Engineer: The target is a DUF2922 domain-containing protein from Synergistota, possibly just one domain of it: MKTLRMIFNTADDDRWVLSLRYPKDDITAAEVETAMQTIVDNDVFVSGPVSIAGAEIVDRTVTELL

The starting antibody Fv, numbered sequentially along its heavy (H:) and light (L:) chains, is: VH: EVQLLQSGAELVRPGALVKLSCKASGFSLELYYFHWVKQRPEQGLEWFGWILPFLPPTIYDPKFQGKASITADTSSNTAYLQLSSLTSEDTAVYYCAGRSVFNPDSEYWGQGTSVTVSS VL: DVLMTQTPLSLPVSLGDQASISCRSSQSLLYDDGDTYLEWYLQKPGQSPKLLIYKVSNPASGVPDRFSGSGSGTDFTLKISRVEAEDLGVYYCFQNMDDPLTFGGGTKLEIK

Predicted structure:
Amino acid sequence: MKTLRMIFNTADDDRWVLSLRYPKDDITAAEVETAMQTIVDNDVFVSGPVSIAGAEIVDRTVTELL
Amino acid sequence: EVQLLQSGAELVRPGALVKLSCKASGFSLELYYFHWVKQRPEQGLEWFGWILPFLPPTIYDPKFQGKASITADTSSNTAYLQLSSLTSEDTAVYYCAGRSVFNPDSEYWGQGTSVTVSS
Amino acid sequence: DVLMTQTPLSLPVSLGDQASISCRSSQSLLYDDGDTYLEWYLQKPGQSPKLLIYKVSNPASGVPDRFSGSGSGTDFTLKISRVEAEDLGVYYCFQNMDDPLTFGGGTKLEIK
């Protein structure tokens, strides 16, 4: 189970995180950077994201013992 | 208004190829998950793929891989479903649905496109 | 694949009755973010499906209070407190947790 976290800097020296479920297994840093830059350039949904701060994939596995 | 408008009904022969369209109005499809759903006559719903236009892998149910090709064109604000090597099992209504990546209760459905494959 | 099993297949009711529809998944629908990705749809005769409930219990925009969802893990229920004529149609549960995404077989809510 994977979640792509896209982390942006805002104008207020704060951070904004956009999380997407279902990233493809072979997603590249270049693809993520391009998508994040589109969000920054578009200013469609959040007033204030000014640059990319980082991105990460969170992958959690649960093993049931009982 | 916000809507998804699908292309018109198709009557085609076995072995043919058809390309269905789903045009978004009142919003940009770029930041939406677009799903395609099949419903055979008097049967239930079957999901078979989605696309996220700004982050490009298309995901298919393995049963439809090779049968279906899902694409999107952000300049025309239109998603597409191409079906190949049609058989009578492909006779169905095909729906597109768009779901916002930001707002999980924001979902729009097209009216459906009827595809009839007849010998 | 996550198998979604609905019961009953057909649910005859009188207007004003309470209705209850069950859905069971073959795997837990709990995602790593702490949310459970079970949804309910209504398809009225001759219409496209419409989202009713997302994440088990959250009503979609414009959905009346009489619809409520509950459950956890693998067992889920949709309840309609007072059935109205506009509620008739086929109800589907849907898992949006793991690819391929899957619908239940449907429950037809109809007048007896």
């Amino acid at each position: 189970m994977k979640t792509l976290r896209m982390i942006f800097n805002t104008a207020d020296d704060d951070r904004w995180v956009l999380s997407l479920r279902y990233p493809k297994d072979d997603i590249t840093a270049a693809e993520v950077e391009t998508a994040m830059q589109t969000i920054v350039d578009n200013d469609v949904f959040v007033s204030g994201p000014v640059s990319i701060a980082g991105a990460e994939i969170v992958d959690r596995t649960v093993t049931e013992l009982l | 208004e916000v809507q998804l408008l699908q292309s018109g009904a198709e009557l085609v022969r076995p072995g043919a190829l058809v390309k269905l369209s789903c045009k978004a109005s009142g919003f940009s499809l770029e930041l939406y998950y677009f799903h395609w759903v099949k419903q055979r006559p008097e049967q239930g719903l079957e999901w078979f793929g989605w696309i996220l236009p700004f982050l490009p892998p298309t995901i298919y149910d393995p049963k439809f891989q090779g049968k279906a090709s899902i694409t999107a064109d952000t300049s025309s604000n239109t998603a597409y479903l191409q079906l190949s090597s049609l058989t009578s099992e492909d006779t169905a209504v095909y729906y597109c649905a768009g779901r916002s990546v930001f707002n999980p209760d924001s979902e729009y459905w097209g009216q459906g496109t009827s595809v009839t494959v007849s010998s | 694949d996550v198998l979604m099993t609905q019961t009953p297949l057909s649910l005859p009711v009188s207007l004003g009755d309470q209705a209850s529809i069950s859905c069971r998944s073959s795997q837990s629908l709990l995602y790593d973010d702490g949310d459970t990705y079970l949804e309910w749809y209504l398809q009225k005769p001759g219409q496209s499906p419409k989202l009713l409930i997302y994440k088990v219990s959250n009503p979609a925009s414009g959905v009346p209070d009489r619809f409520s969802g509950s459950g956890s893990g693998t067992d889920f229920t949709l309840k309609i407190s007072r059935v109205e004529a506009e509620d008739l149609g086929v109800y589907y549960c849907f898992q949006n947790m793991d690819d391929p995404l899957t619908f239940g077989g449907g429950t037809k809510l109809e007048i007896k």

Analyst: The structures and binding outcomes here all come from computation, not measurement.

Engineer: What does mutating L:leucine 30 to serine do?

Analyst: Predicted binding is about unchanged, so the starting design stays the running best. In CDR-L1, L:Leu30 only grazes the target's Met1. The model cannot place the serine variant reliably, so its contacts are unknown.

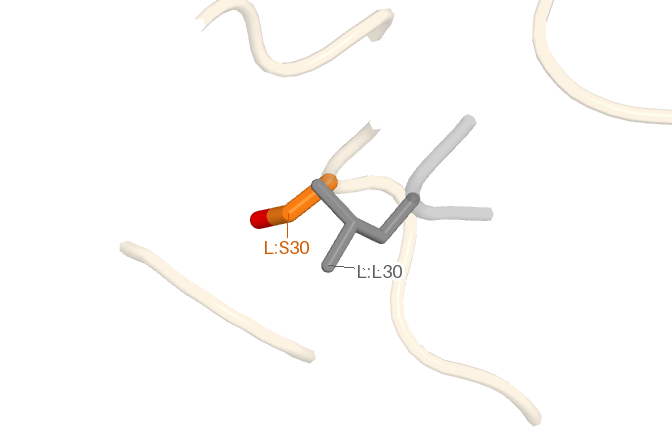
L:leucine 30 to serine, with the old side chain gray and the new one orange; target residues, blue in close-ups, are too distant to appear here. Throughout, dashed lines are the polar contacts of just the one model drawn; only those that persist from model to model count as bonds in the text.

Engineer: How about H:leucine 31 to valine, L:tyrosine 37 to phenylalanine and L:asparagine 96 to arginine?

Analyst: That design scores below the running best, and its placement is uncertain. Beforehand, H:Leu31 has no consistent contact, L:Tyr37 rests against the target's Arg21, and L:Asn96 makes a backbone hydrogen bond to it. Another positive charge beside Arg21 may be unwelcome, but no mutation is isolated.

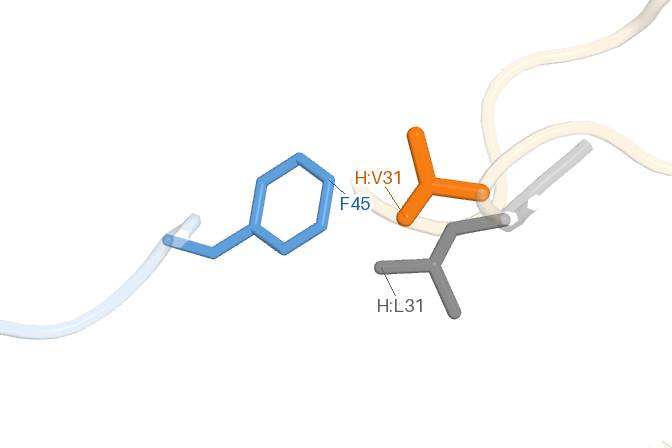
H:leucine 31 to valine, overlaid on the earlier pose, with target Phe45.

Engineer: And H:phenylalanine 54 to leucine with L:aspartate 99 to alanine?

Analyst: The pair is predicted to improve binding and becomes the running best. In CDR-H2, H:Phe54 lies against the target's Leu20 and Ala35, whereas leucine meets Ala35, Thr38 and Ile39 along the helix. H:Leu52 picks up Leu20, H:Phe102 reaches Ile39, and L:Met97 adds a backbone hydrogen bond to Arg21. L:99 just brushes Tyr22 either way. A smaller hydrophobic side chain may fit the helix better, though removing the charge could also contribute.

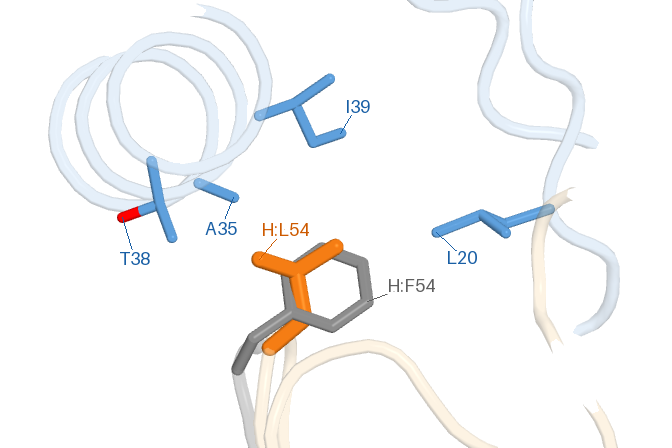
H:phenylalanine 54 to leucine, with target Leu20, Ala35, Thr38 and Ile39.

Engineer: What happens with L:tyrosine 37 to tryptophan?

Analyst: It scores level with the running best and is not kept. Either ring lies against the target's Arg21, as aromatic faces often do with arginine. Nearby contacts shuffle: L:Asn96 gains a backbone hydrogen bond to Tyr22, while L:Met97 loses its bond to Arg21.

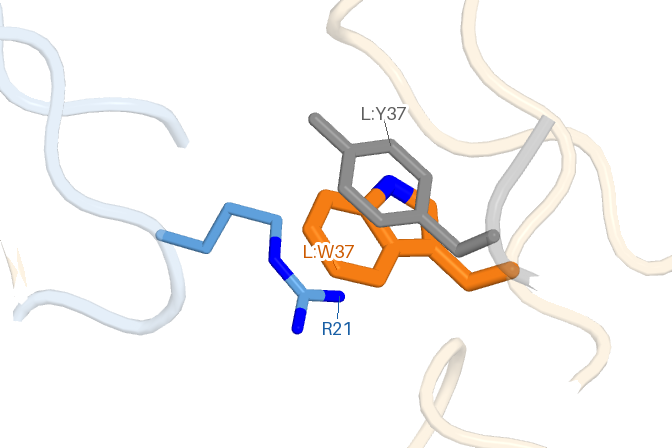
L:tyrosine 37 to tryptophan, with target Arg21.

Engineer: Take H:leucine 31 to valine, H:leucine 52 to lysine and L:asparagine 96 to tyrosine.

Analyst: By the model this design is less likely to bind, and its pose is unreliable. In the running best, H:Leu31 touches the target's Asn42, H:Leu52 touches Leu20, and L:Asn96 hydrogen-bonds to Arg21. Charge beside Leu20 or bulk beside Arg21 could be costly, but both are guesses.

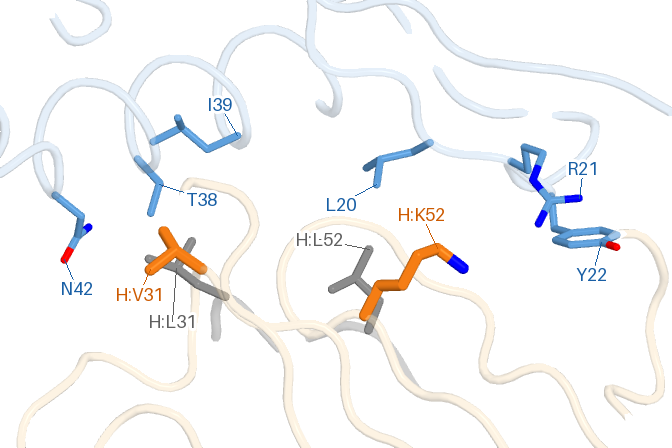
H:leucine 31 to valine and H:leucine 52 to lysine, with target Leu20, Arg21, Tyr22, Thr38, Ile39 and Asn42.

Engineer: What about H:tyrosine 33 to isoleucine with H:proline 57 to glycine?

Analyst: The prediction hardly moves, so the running best stays. H:33 gives up faint contact with the target's Leu20 and Arg21, and glycine retains little of the proline's contact with Lys24. H:Leu55 gains Leu4 as H:Leu52 loses Leu20. Neither original side chain looks essential.

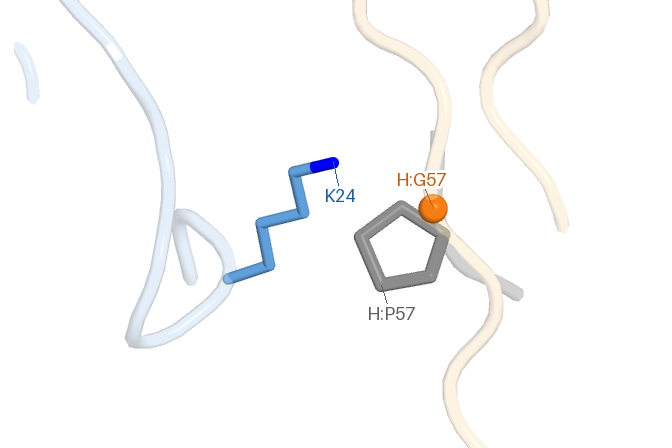
H:proline 57 to glycine, with target Lys24.

Engineer: And H:proline 57 to asparagine alone?

Analyst: This scores above the running best and replaces it. Asparagine keeps the contact with the target's Lys24 and adds a hydrogen bond to the backbone of Tyr22, although H:Leu55 loses Ala35. Neither proline nor glycine has a polar side chain to offer that loop, so the new bond is a plausible explanation.

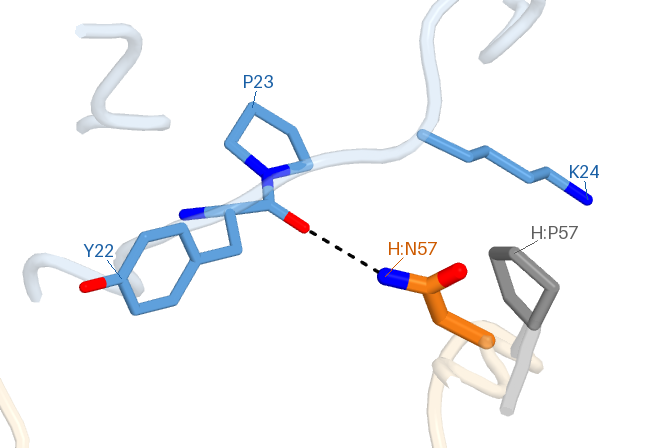
H:proline 57 to asparagine, with target Tyr22, Pro23 and Lys24.

Engineer: How does H:phenylalanine 102 to histidine fare?

Analyst: Predicted binding holds steady, and phenylalanine stays. From CDR-H3 it contacts the target's Trp16, Leu18, Ile39 and Phe45, while histidine keeps only Trp16 and Phe45. Meeting those aromatic residues with a ring may be enough.

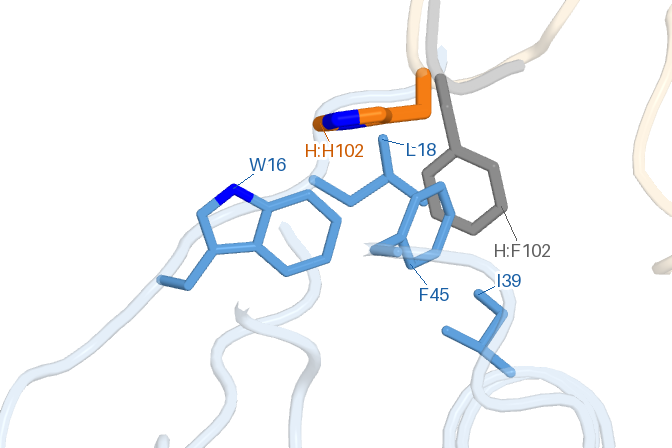
H:phenylalanine 102 to histidine, with target Trp16, Leu18, Ile39 and Phe45.

Engineer: Consider H:serine 28 to asparagine, H:glutamate 30 to glutamine and H:valine 101 to isoleucine.

Analyst: The model finds this design more likely to bind, making it the running best. H:Asn28 hydrogen-bonds to the target's Asn42, which serine only skims. H:30 remains marginal at Thr38. Where valine touches Leu20, the longer H:Ile101 also reaches Leu18 and Ile39. The polar bond and the fuller hydrophobic contact could each help.

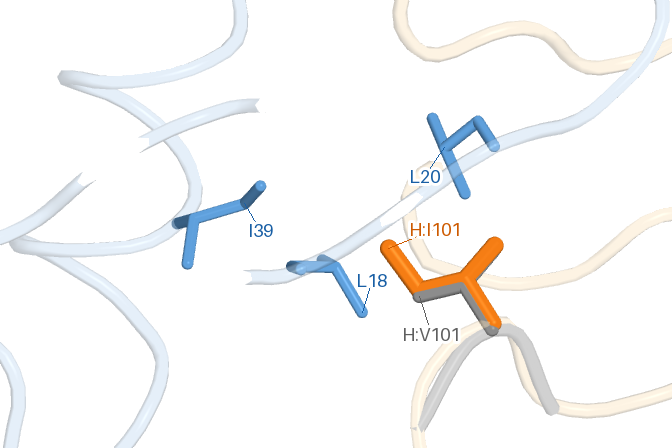
H:valine 101 to isoleucine, with target Leu18, Leu20 and Ile39.

Engineer: What comes of H:leucine 52 to tryptophan, H:leucine 55 to threonine and L:tyrosine 31 to leucine?

Analyst: They are predicted to impair binding greatly. L:Tyr31 contacts the target's Met1, Arg21 and Tyr22 and hydrogen-bonds to the Lys2 backbone; leucine retains only Met1. H:Thr55 loosens the contact with Ile27. H:Trp52 reaches Met6, Leu20 and Ile39, but H:Ile101 loses Leu20 and H:Phe102 loses Leu18, suggesting that the large ring displaces its neighbors.

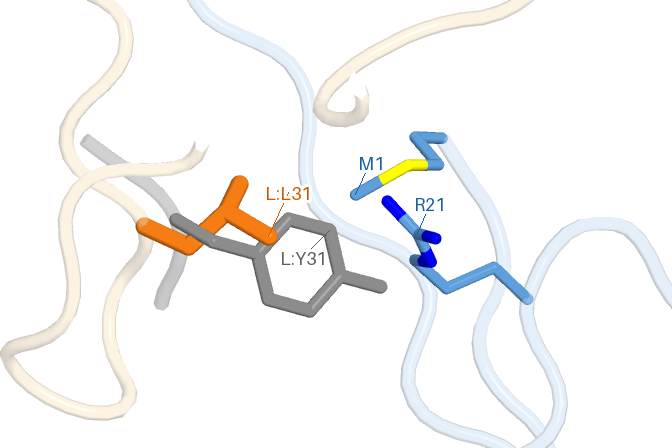
L:tyrosine 31 to leucine, with the old binder overlaid on the new pose, and target Met1 and Arg21.

Engineer: Suppose we take H:leucine 54 to tyrosine, H:leucine 55 to phenylalanine and H:isoleucine 101 to leucine.

Analyst: The design scores far below the running best. H:Tyr54 loses the target's Thr38 but hydrogen-bonds to the backbone of Ala35 and Ile39. H:Phe55 spreads beyond Ile27 to Leu4, Leu20, Glu31, Val32 and Ala35. H:Leu101 keeps Leu18 but loses Leu20 and Ile39. With so much gained, the contacts do not readily explain the drop; crowding is one possibility.

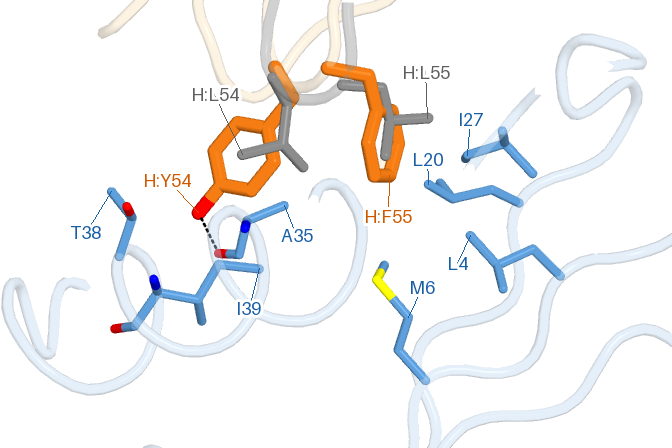
H:leucine 55 to phenylalanine and H:leucine 54 to tyrosine, with target Leu4, Met6, Leu20, Ile27, Ala35, Thr38 and Ile39.

Engineer: And H:isoleucine 59 to tyrosine with L:asparagine 96 to tryptophan?

Analyst: These are expected to impair binding and are set aside. H:59 sits against the target's Tyr22 either way. L:Trp96 keeps the backbone hydrogen bond to Arg21 but loses the one from asparagine's side chain, and L:Tyr31 shifts its bond from the Lys2 backbone to Thr3. Added bulk may disturb this polar arrangement.

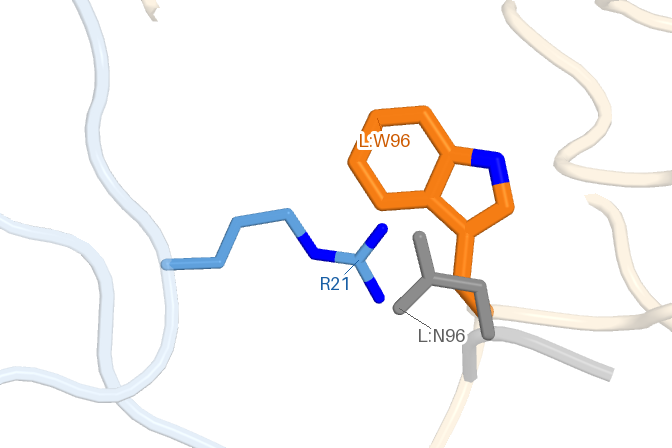
L:asparagine 96 to tryptophan, with target Arg21.

Engineer: What about H:leucine 52 to arginine, H:leucine 54 to phenylalanine and L:asparagine 96 to lysine?

Analyst: This design is much less likely to bind, by the model. H:Arg52 trades slight contact with the target's Leu20 for hydrogen bonds to the backbone of Arg21 and Tyr22. H:Phe54 meets Leu20 and Ile39 but leaves Ala35 and Thr38. L:Lys96 retains only the backbone bond to Arg21. New positive charges near Arg21 and a poorer helix fit are both suspects.

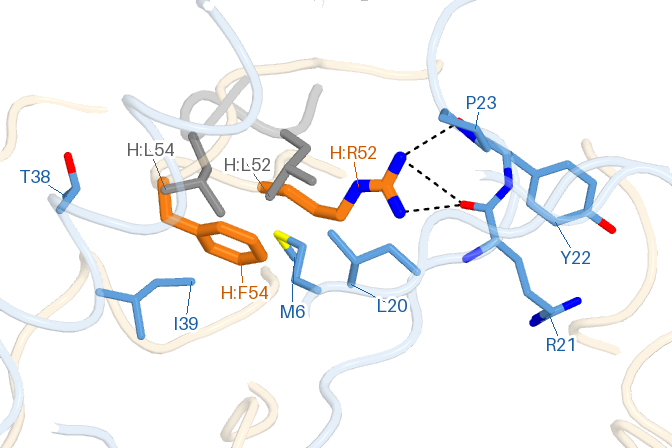
H:leucine 54 to phenylalanine and H:leucine 52 to arginine, with target Met6, Leu20, Arg21, Tyr22, Pro23, Thr38 and Ile39.

Engineer: How do H:asparagine 28 to proline, H:leucine 54 to aspartate and L:tyrosine 31 to phenylalanine compare?

Analyst: They score well below the running best. H:Pro28 loses the hydrogen bond to the target's Asn42. H:Asp54 keeps only Ala35, bringing charge to a largely hydrophobic surface. L:Phe31 still meets Met1 and Arg21, but loses Tyr22 and, lacking a hydroxyl, the bond to the Lys2 backbone. Any of these could matter.

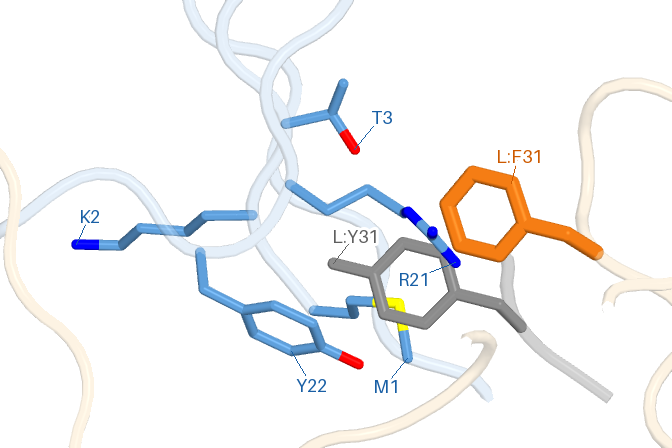
L:tyrosine 31 to phenylalanine, with target Met1, Lys2, Thr3, Arg21 and Tyr22.

Engineer: Take H:glutamine 30 to tyrosine, H:leucine 55 to aspartate and L:tyrosine 37 to asparagine.

Analyst: The model predicts sharply impaired binding. H:Tyr30 makes fuller contact with the target's Thr38, but H:Asp55 only grazes Ile27 and the neighboring loop, and L:Asn37 scarcely reaches Arg21. Hydrogen bonds from H:Asn28 to Asn42 and H:Pro56 to Lys24 also disappear. Losing both a hydrophobic side chain and an aromatic face probably outweighs the gain.

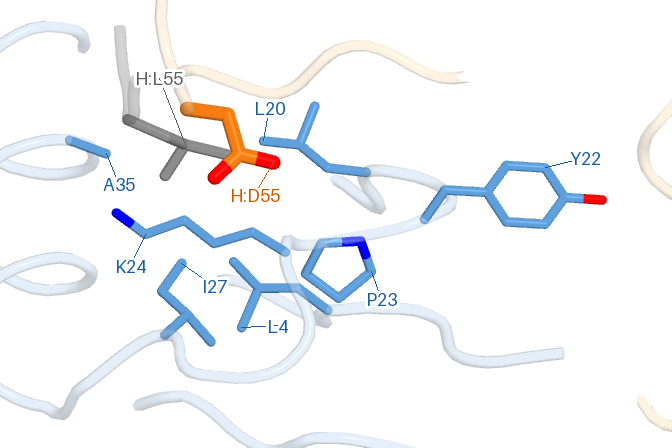
H:leucine 55 to aspartate, with target Leu4, Leu20, Tyr22, Pro23, Lys24, Ile27 and Ala35.

Engineer: And H:leucine 31 to isoleucine, H:tyrosine 33 to histidine and H:proline 56 to aspartate?

Analyst: Together they are predicted to improve binding and become the running best. H:31 moves from light contact with the target's Ile39 and Asn42 onto Phe45, joined by H:Asn28, which gives up its Asn42 bond. H:His33 has no consistent contact. H:Asp56 keeps the backbone hydrogen bond to Lys24, and its charge may complement the lysine. H:Leu55 regains Ala35, while H:Ile101 loses Leu18 and Ile39. The credit cannot be divided.

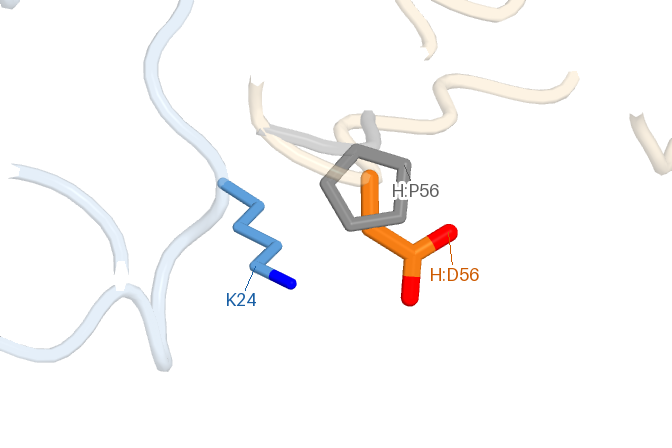
H:proline 56 to aspartate, with target Lys24.

Engineer: What of H:aspartate 105 to glycine, L:tyrosine 37 to tryptophan and L:asparagine 96 to threonine?

Analyst: The design scores about even with the running best and is not kept. H:105 has no lasting contact in either form, and L:Trp37 again lies against the target's Arg21. L:Thr96 keeps the backbone bond to Arg21 and adds a side-chain bond there and a backbone bond to Tyr22. L:Tyr31 loses its Lys2 bond, perhaps offsetting those gains.

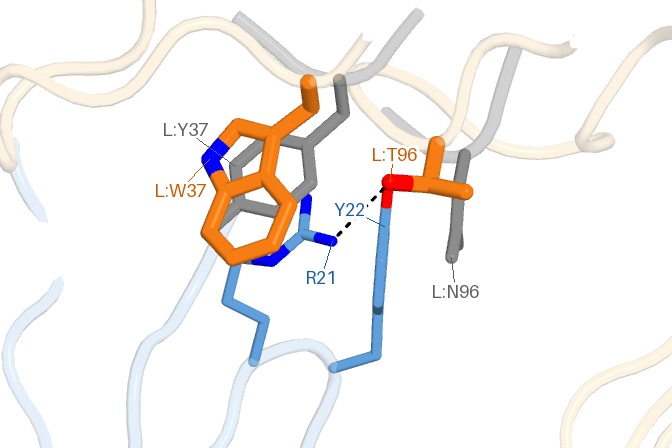
L:asparagine 96 to threonine and L:tyrosine 37 to tryptophan, with target Arg21 and Tyr22.

Engineer: Which design is best overall?

Analyst: The one carrying H:Asn28, H:Gln30, H:Ile31, H:His33, H:Leu54, H:Asp56, H:Asn57, H:Ile101 and L:Ala99. It scores far above the start, with a confidently predicted interface: VH: EVQLLQSGAELVRPGALVKLSCKASGFNLQIYHFHWVKQRPEQGLEWFGWILPLLDNTIYDPKFQGKASITADTSSNTAYLQLSSLTSEDTAVYYCAGRSIFNPDSEYWGQGTSVTVSS VL: DVLMTQTPLSLPVSLGDQASISCRSSQSLLYDDGDTYLEWYLQKPGQSPKLLIYKVSNPASGVPDRFSGSGSGTDFTLKISRVEAEDLGVYYCFQNMDAPLTFGGGTKLEIK

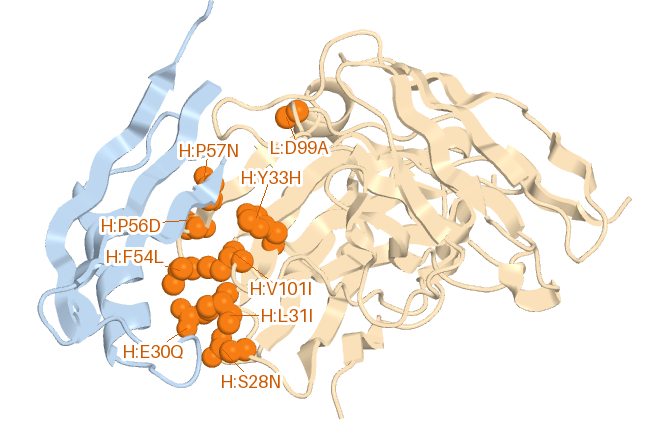
The final complex, with the target pale blue, the binder pale orange and side chains that differ from the start as orange spheres.

Engineer: So what does this target want from a binder?

Analyst: The predictions favor medium-sized aliphatic side chains on its hydrophobic surface: leucine at H:54 against Ala35, Thr38 and Ile39, leucine at H:55 against Ile27, Val32 and Ala35, and isoleucine at H:101 against Leu20. A ring at H:102 meets Trp16 and Phe45, with H:Ile31 also on Phe45.

The target's stretch from Arg21 to Lys24 suits hydrogen bonding. Asparagine at H:57 is the only mutation shown to improve predicted binding alone, and H:Asp56, L:Asn96, L:Met97 and L:Asp98 add backbone bonds. H:Trp50 and H:Ile59 flank Tyr22, and L:Asp32 meets Met1 and Arg60. The model also favors tyrosine at L:31, an aromatic at L:37 against Arg21, and a small polar residue at L:96.

The predictions argue against charged or aromatic replacements at H:52, H:54 and H:55, and large or positive ones at L:96, although those all appear only in combinations. Extra contacts alone do not ensure better predicted binding.